# Mutating a minibinder against a Paraburkholderia thioesterase family protein

Target sequence: MAAVKARRWYPVVTLETMRFHRSLELGDRYDVHTRVIGWDEKHIFIEQGFVRGDVQVALAVVRARFLKRSGGVVSTAELIEVAGITQASPTLPEWVARWSDAEGGMTFS

Starting binder sequence: RSPASPAALAEEALALARDADDPDDPYARITKTSIYAALIAQKNNLTARISVVLLKEDDGRIVARPEVEFEPPQ

Predicted complex (target, then binder):
């Protein structure tokens, strides 16, 4: 990750979905279990599991990309190489792939 | 000297999240921390856990002070 920092690349969330099972409140201590669940040419996909004590209270999937402060988008191939990740992308869960593709119909004017 | 220790990786994740220069809200900080921690975990074949407490400051700001921990899988 030092090379990502040296290039001053920064993440932007492009899409997010969250399913709540219980409310999170101020003052609560909780854990977030975070993992890469896959990537495509433009986006990385992160799963966040929210746990309070031994109880899962929420699950989120975040679709993100990295931007260059000089302008432009960092491809996932470039990000993965510079980050030193040598594994192939995990297979995205089918619902995540469909969720990401379905959002592609939304446009901003 | 241990350049790849779990503690050193945790500090890297937190430093990267701070350096991303996005002061919006505590959820944005937690999410940036999650992205960096997940990437570090992927590179190192580790699991990542972020401990979070949401606190209200005296001036009304809500603050998150995430702590990161990396562990071997299983």
């Amino acid at each position: 990750m030092a090379a990502v920092k040296a290039r001053r690349w920064y993440p932007v969330v492009t899409l997010e979905t969250m399913r709540f099972h219980r409310s999170l409140e101020l003052g609560d201590r909780y854990d977030v279990h975070t993992r890469v669940i896959g990537w495509d040419e433009k986006h990385i996909f992160i799963e966040q599991g929210f746990v309070r004590g031994d109880v899962q209270v929420a699950l989120a999937v975040v679709r993100a990309r990295f931007l260059k402060r000089s302008g432009g988008v960092v491809s996932t191939a470039e990000l993965i190489e510079v980050a030193g990740i040598t594994q192939a992308s995990p297979t995205l869960p089918e619902w995540v792939a469909r969720w990401s593709d379905a959002e592609g119909g939304m446009t901003f004017s | 000297r241990s350049p790849a220790s779990p503690a050193a990786l945790a500090e890297e994740a937190l430093a990267l999240a701070r350096d991303a220069d996005d002061p919006d809200d505590p959820y944005a900080r937690i999410t940036k921390t999650s992205i960096y921690a997940a990437l570090i975990a992927q590179k190192n074949n580790l699991t990542a856990r972020i401990s979070v407490v949401l606190l209200k400051e005296d001036d009304g700001r809500i603050v998150a002070r995430p702590e990161v921990e990396f562990e071997p899988p299983q």

The target was a thioesterase family protein from Paraburkholderia, or possibly one domain of it. The 74-residue binder paired its first strand with the target backbone at G27, Y30, V32 and T34. Its second helix lay across a largely hydrophobic surface that included target P11, I44, I46, V62 and F66, while its first helix met target M1 and K5. All structures and binding outcomes here were predicted computationally, and none was measured.

## 1. E71S

E71S was predicted to be tolerated, leaving the starting design as the running best. Neither side chain at this position on the binder's third strand made lasting contact with the target.

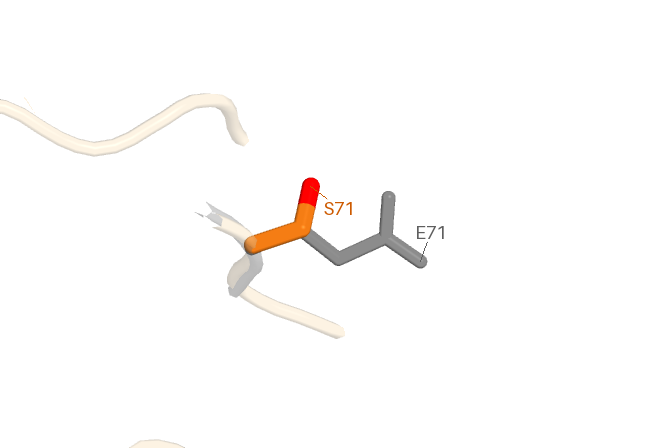
E71S, with the old side chain gray and the new one orange; target residues, blue in close-ups, are too distant to appear here. Only one of the repeated predictions is pictured each time, with dashes for its possible hydrogen bonds; the text goes by what most predictions agree on, which may be fewer bonds.

## 2. Y27G

Y27G left predicted binding about the same. The tyrosine, on the second helix, had hydrogen-bonded to target E16 and rested against E16 and M18. Glycine gave all this up, suggesting that the ring contributed little net benefit.

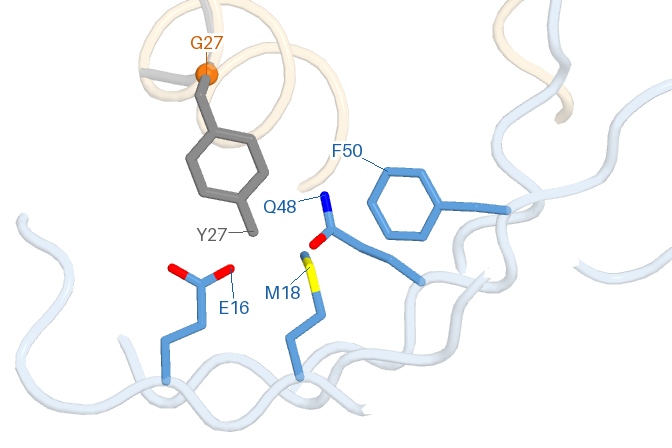
Y27G beside target E16, M18, Q48 and F50.

## 3. V52Y and V53A

The mutant carrying V52Y and V53A ranked level with the running best. On the pairing strand, Y52 kept the backbone bond to target Y30 and also reached V32, while A53 still touched target R29. The added aromatic surface brought no evident gain.

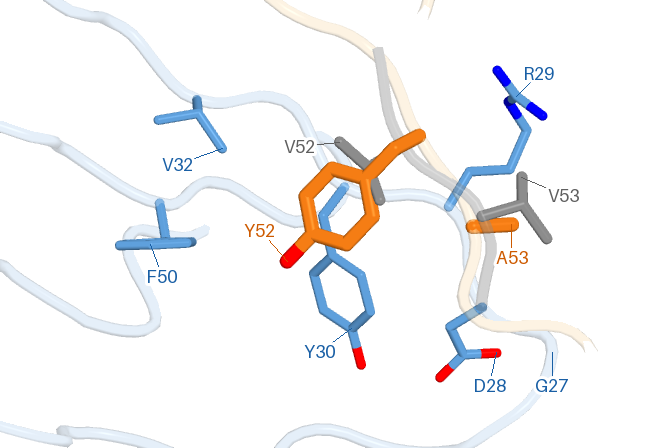
V52Y and V53A with target R29, Y30, V32 and their neighbours.

## 4. Y27N and S51A

Together, Y27N and S51A were predicted to be neutral. Asparagine lost the contacts with target E16 and M18, and alanine removed the hydroxyl that had bonded to target D31. Such polar bonds compete with water, which may explain why they were dispensable.

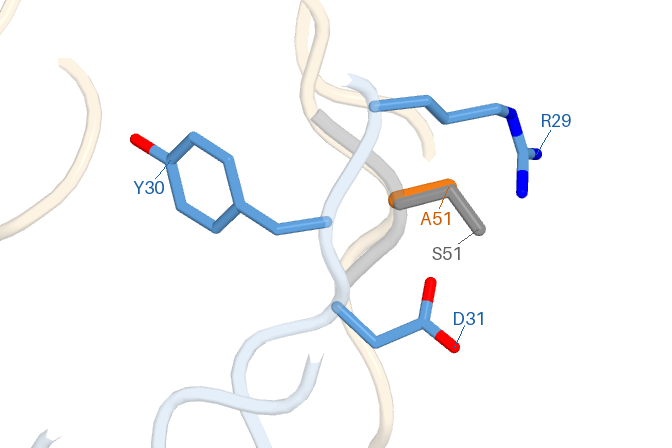
S51A opposite target R29, Y30 and D31.

## 5. R49K and L54Y

Combining R49K with L54Y made no appreciable difference to the ranking. Lysine stayed against target D31 and H33 but lost the salt bridge to D31. Tyrosine preserved the backbone bond to target G27 and added a hydrogen bond to Y30. These effects may have been small or may have cancelled.

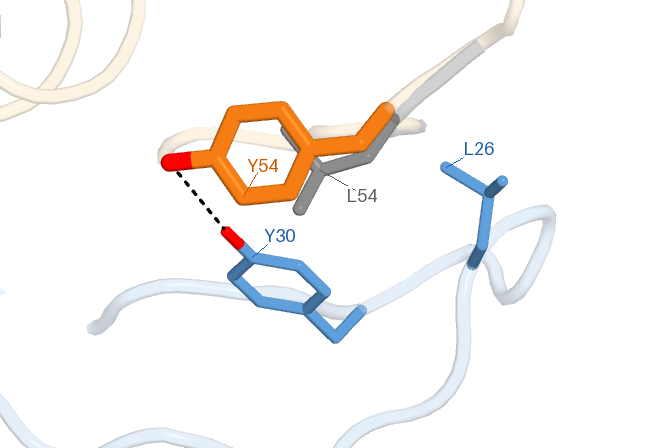
L54Y near target L26 and Y30.

## 6. P6R

P6R was predicted to improve binding, and this mutant became the running best. Neither residue engaged the target steadily, so the contacts did not explain the gain. An effect on the binder's first helix or its overall charge was possible.

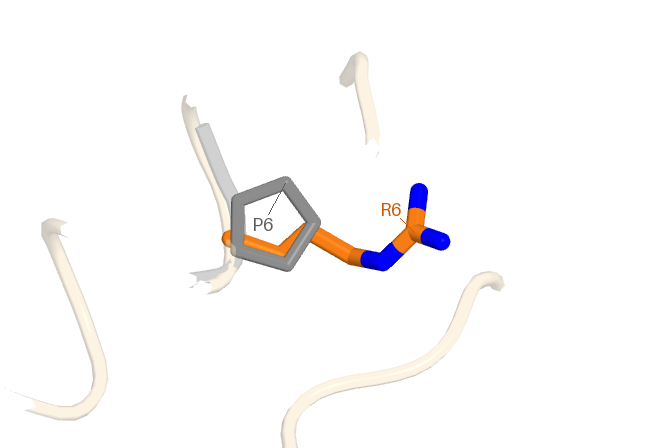
P6R, with no target residue near enough to show.

## 7. Q42L

On the new running best, Q42L was predicted to be tolerated and was not retained. Leucine, on the second helix, kept glutamine's contacts with target V36 and I85 and the backbone bond to Q87. It also reached target W39, a reasonable hydrophobic match that gave no clear advantage.

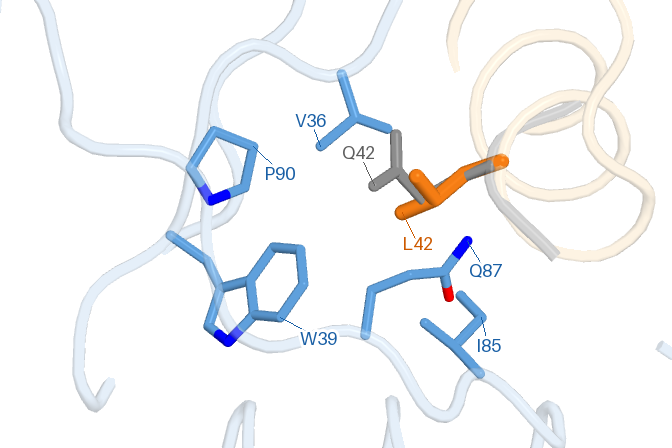
Q42L among target V36, W39, I85, Q87 and P90.

## 8. A20E and I50V

The ranking held steady with A20E and I50V. Glutamate, on the first helix, settled against target Y10 and P11, where alanine had only grazed P11. The shorter valine lost contact with target T34 but maintained strand pairing with V32.

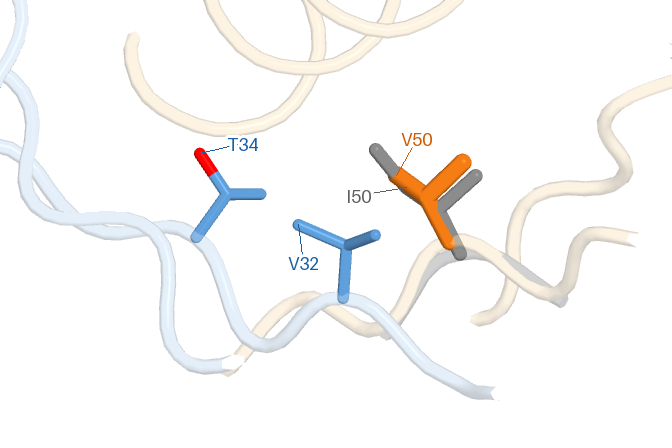
I50V beside target V32 and T34.

## 9. Q42L and K43A

Q42L with K43A was predicted neither to boost nor to diminish binding. Leucine again reached target W39, while alanine only brushed the region around target G84 where lysine had rested. A long, charged side chain seemed unnecessary there.

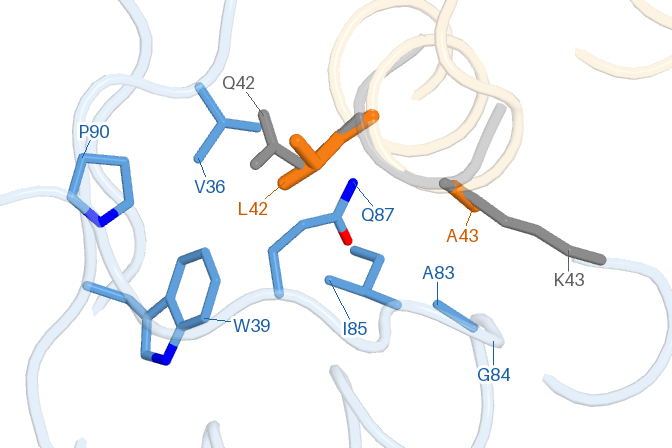
Q42L and K43A with target residues including W39, G84 and I85.

## 10. K56R

K56R ranked on a par with the running best. The mutation conserved the positive charge on the first strand but loosened a contact with target L26, apparently a minor one.

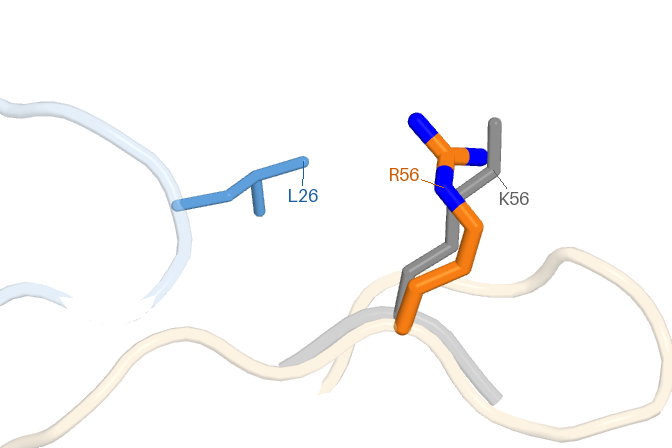
K56R next to target L26.

## 11. T47E

Predicted binding was essentially unchanged by T47E. Although it sat on the pairing strand, this position had no stable target contact before or after. Elsewhere, binder Y27 lost a hydrogen bond to target Q48, with no apparent cost.

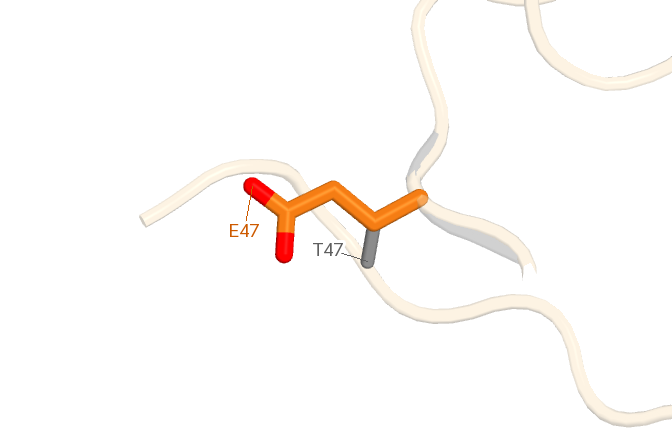
T47E, with no target residue within drawing range.

## 12. A48F

A48F was predicted to be severely damaging. Alanine had made a backbone-to-backbone hydrogen bond with target T34; phenylalanine touched T34 but no longer paired with it. On the second helix, binder S34 lost its backbone bond to T34 and its packing against target Q48, and binder A38 also lost contact with T34.

The bulky ring probably wedged apart a tight junction of strand, helix and target. New contacts, including a salt bridge from binder E67 to target R29, did not compensate.

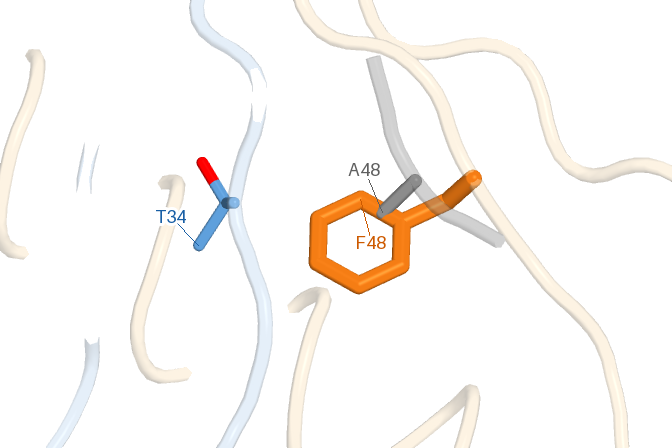
A48F against target T34.

## 13. K43R

K43R was predicted to be neutral. Arginine lay against target G84 as lysine had, preserving both the charge and the contact.

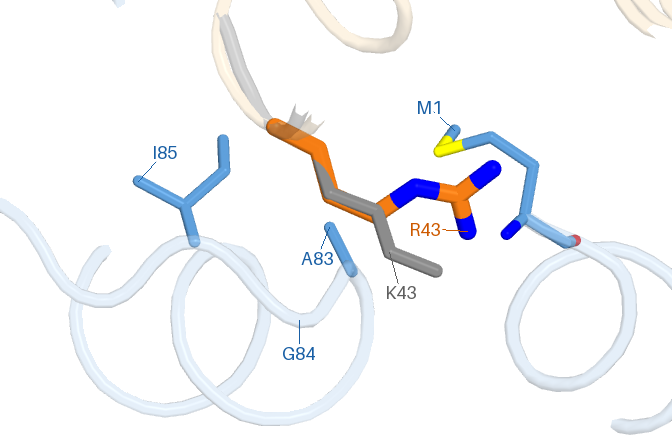
K43R near target M1, A83, G84 and I85.

## 14. Q42L and K43P

The Q42L and K43P mutant ranked much like the running best. Leucine gained target W39, though this time the backbone bond to target Q87 disappeared, and proline touched target G84 and I85. Proline often disrupts helices, but may have been accommodated this late in the second helix.

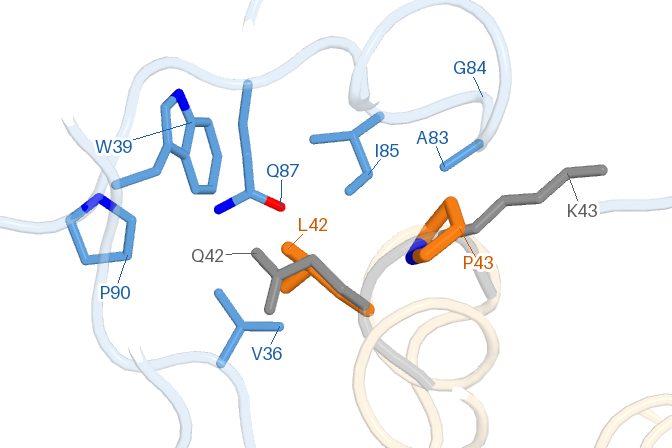
Q42L and K43P with target residues including W39, G84, I85 and Q87.

## 15. I30M and A38N

I30M and A38N together were predicted to impair binding. Methionine made fuller contact with target Q48 and reached F50. Asparagine hydrogen-bonded to target T34 and the V36 backbone but lost alanine's contact with target I46, and binder Y27 came away from target E16 and M18.

Fitting a larger, polar group into alanine's space may have cost more than the new bonds returned, although neither mutation was tested alone.

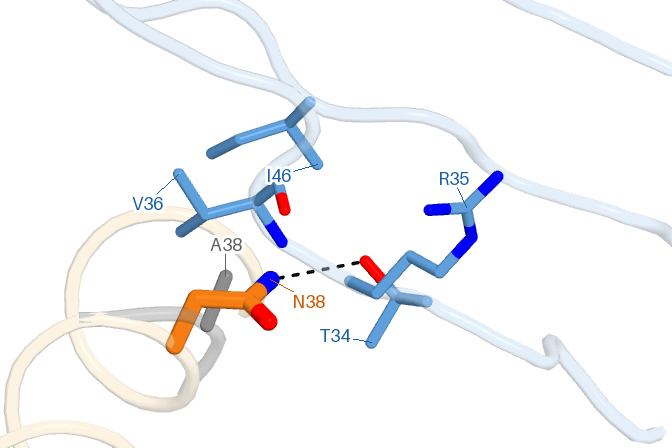
A38N among target T34, R35, V36 and I46.

## 16. A8E and Y27H

The pair A8E and Y27H was predicted to be advantageous and joined P6R in the running best. Histidine kept the hydrogen bond to target E16, while shedding tyrosine's bond to target Q48 and its packing against E16 and M18. Binder position 8 had no persistent target contact either way.

With no contact gained, the reason remained unclear, and neither mutation could take the credit alone.

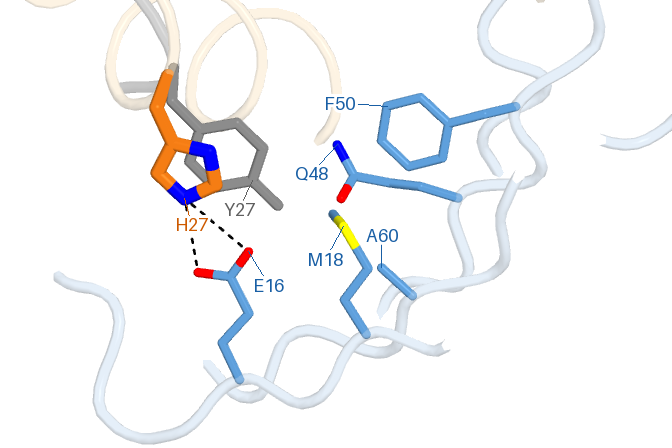
Y27H with target E16, M18, Q48, F50 and A60.

## 17. Q42L and L54R

Q42L with L54R ranked worse than the new running best. L42 made its familiar contacts, but R54 lost both the backbone bond to target G27 and the packing against Y30. Since Q42L had been tolerated before, fraying at this end of the paired strand was the likelier cause. Tyrosine, tolerated at position 54 earlier, had preserved both interactions.

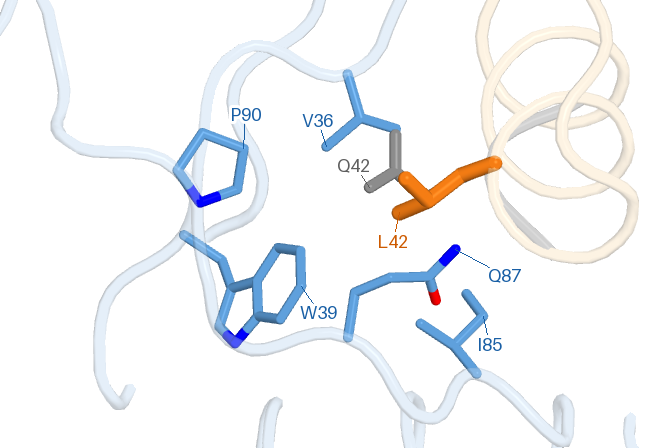
Q42L facing target V36, W39, I85, Q87 and P90.

## 18. Q42L and K56R

Paired with K56R, Q42L was predicted to be tolerated. Leucine again added target W39, and arginine met target L26, which lysine did not steadily touch in this background. The result strengthened the suspicion that L54R had harmed the previous mutant.

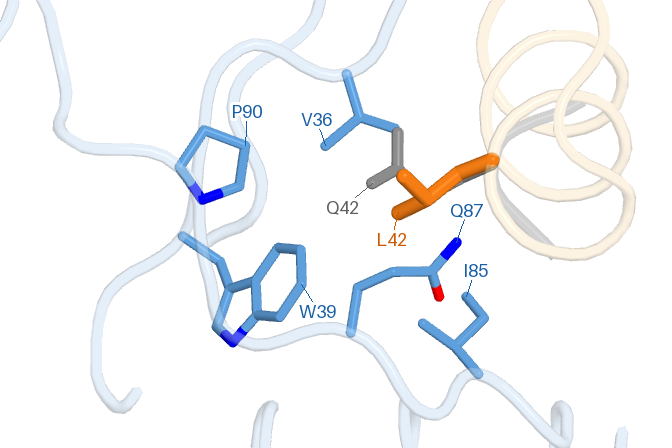
Q42L alongside target V36, W39, I85, Q87 and P90.

## 19. Y36S and K43Q

Y36S combined with K43Q was predicted to diminish binding. Serine lost all of tyrosine's contacts with target M1, P11 and F66, whereas glutamine still touched target G84. The first helix also exchanged contacts: among other changes, binder L16 left target M1 and gained V4, and binder D19 lost its salt bridge to target K5.

Binder position 43 had accepted varied side chains, so losing the aromatic cover over this hydrophobic patch was the more plausible cause.

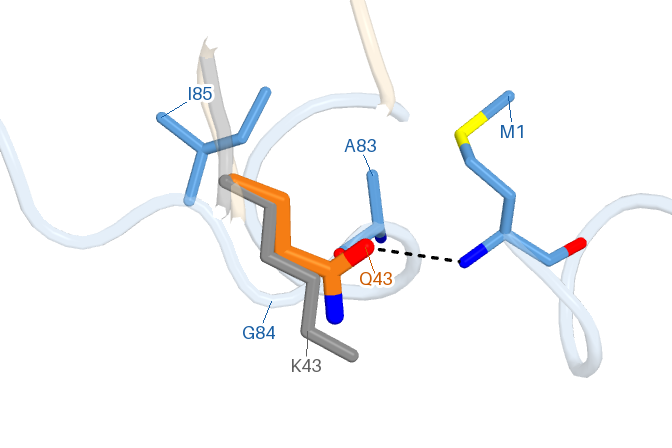
K43Q beside target M1, A83, G84 and I85.

## The final design and what the target wants

The best design overall was mutant 16, which carried P6R, A8E and Y27H. It ranked better than the start, and its interface was predicted with confidence.

Final binder sequence: RSPASRAELAEEALALARDADDPDDPHARITKTSIYAALIAQKNNLTARISVVLLKEDDGRIVARPEVEFEPPQ

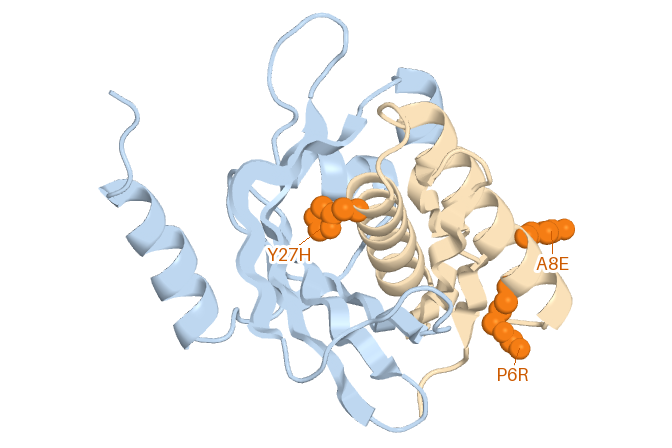
The final complex, with the target pale blue, the binder pale orange and the mutated side chains as orange spheres.

The predictions favored a binder strand paired to the target backbone through binder positions 48, 50, 52 and 54. Several side chains along it could vary while that pairing survived. Position 48 appeared to need a small residue such as alanine, and position 54 suited leucine or tyrosine against target Y30.

On the second helix, the favored designs kept an aromatic Y36 over target M1, P11 and F66, and a small A38 against target I46. Binder I35 and L39 supplied further hydrophobic contact and S34 bonded to target T34 and Q48, though these were never mutated. Binder positions 27, 42 and 43 were permissive.

The clearest thing to avoid was bulk at binder position 48, followed, on the weaker evidence of double mutants, by serine at 36, asparagine at 38 and arginine at 54. Extra contacts alone did not improve predicted binding, and the gains came from mutants that left the strand pairing and hydrophobic helix face intact.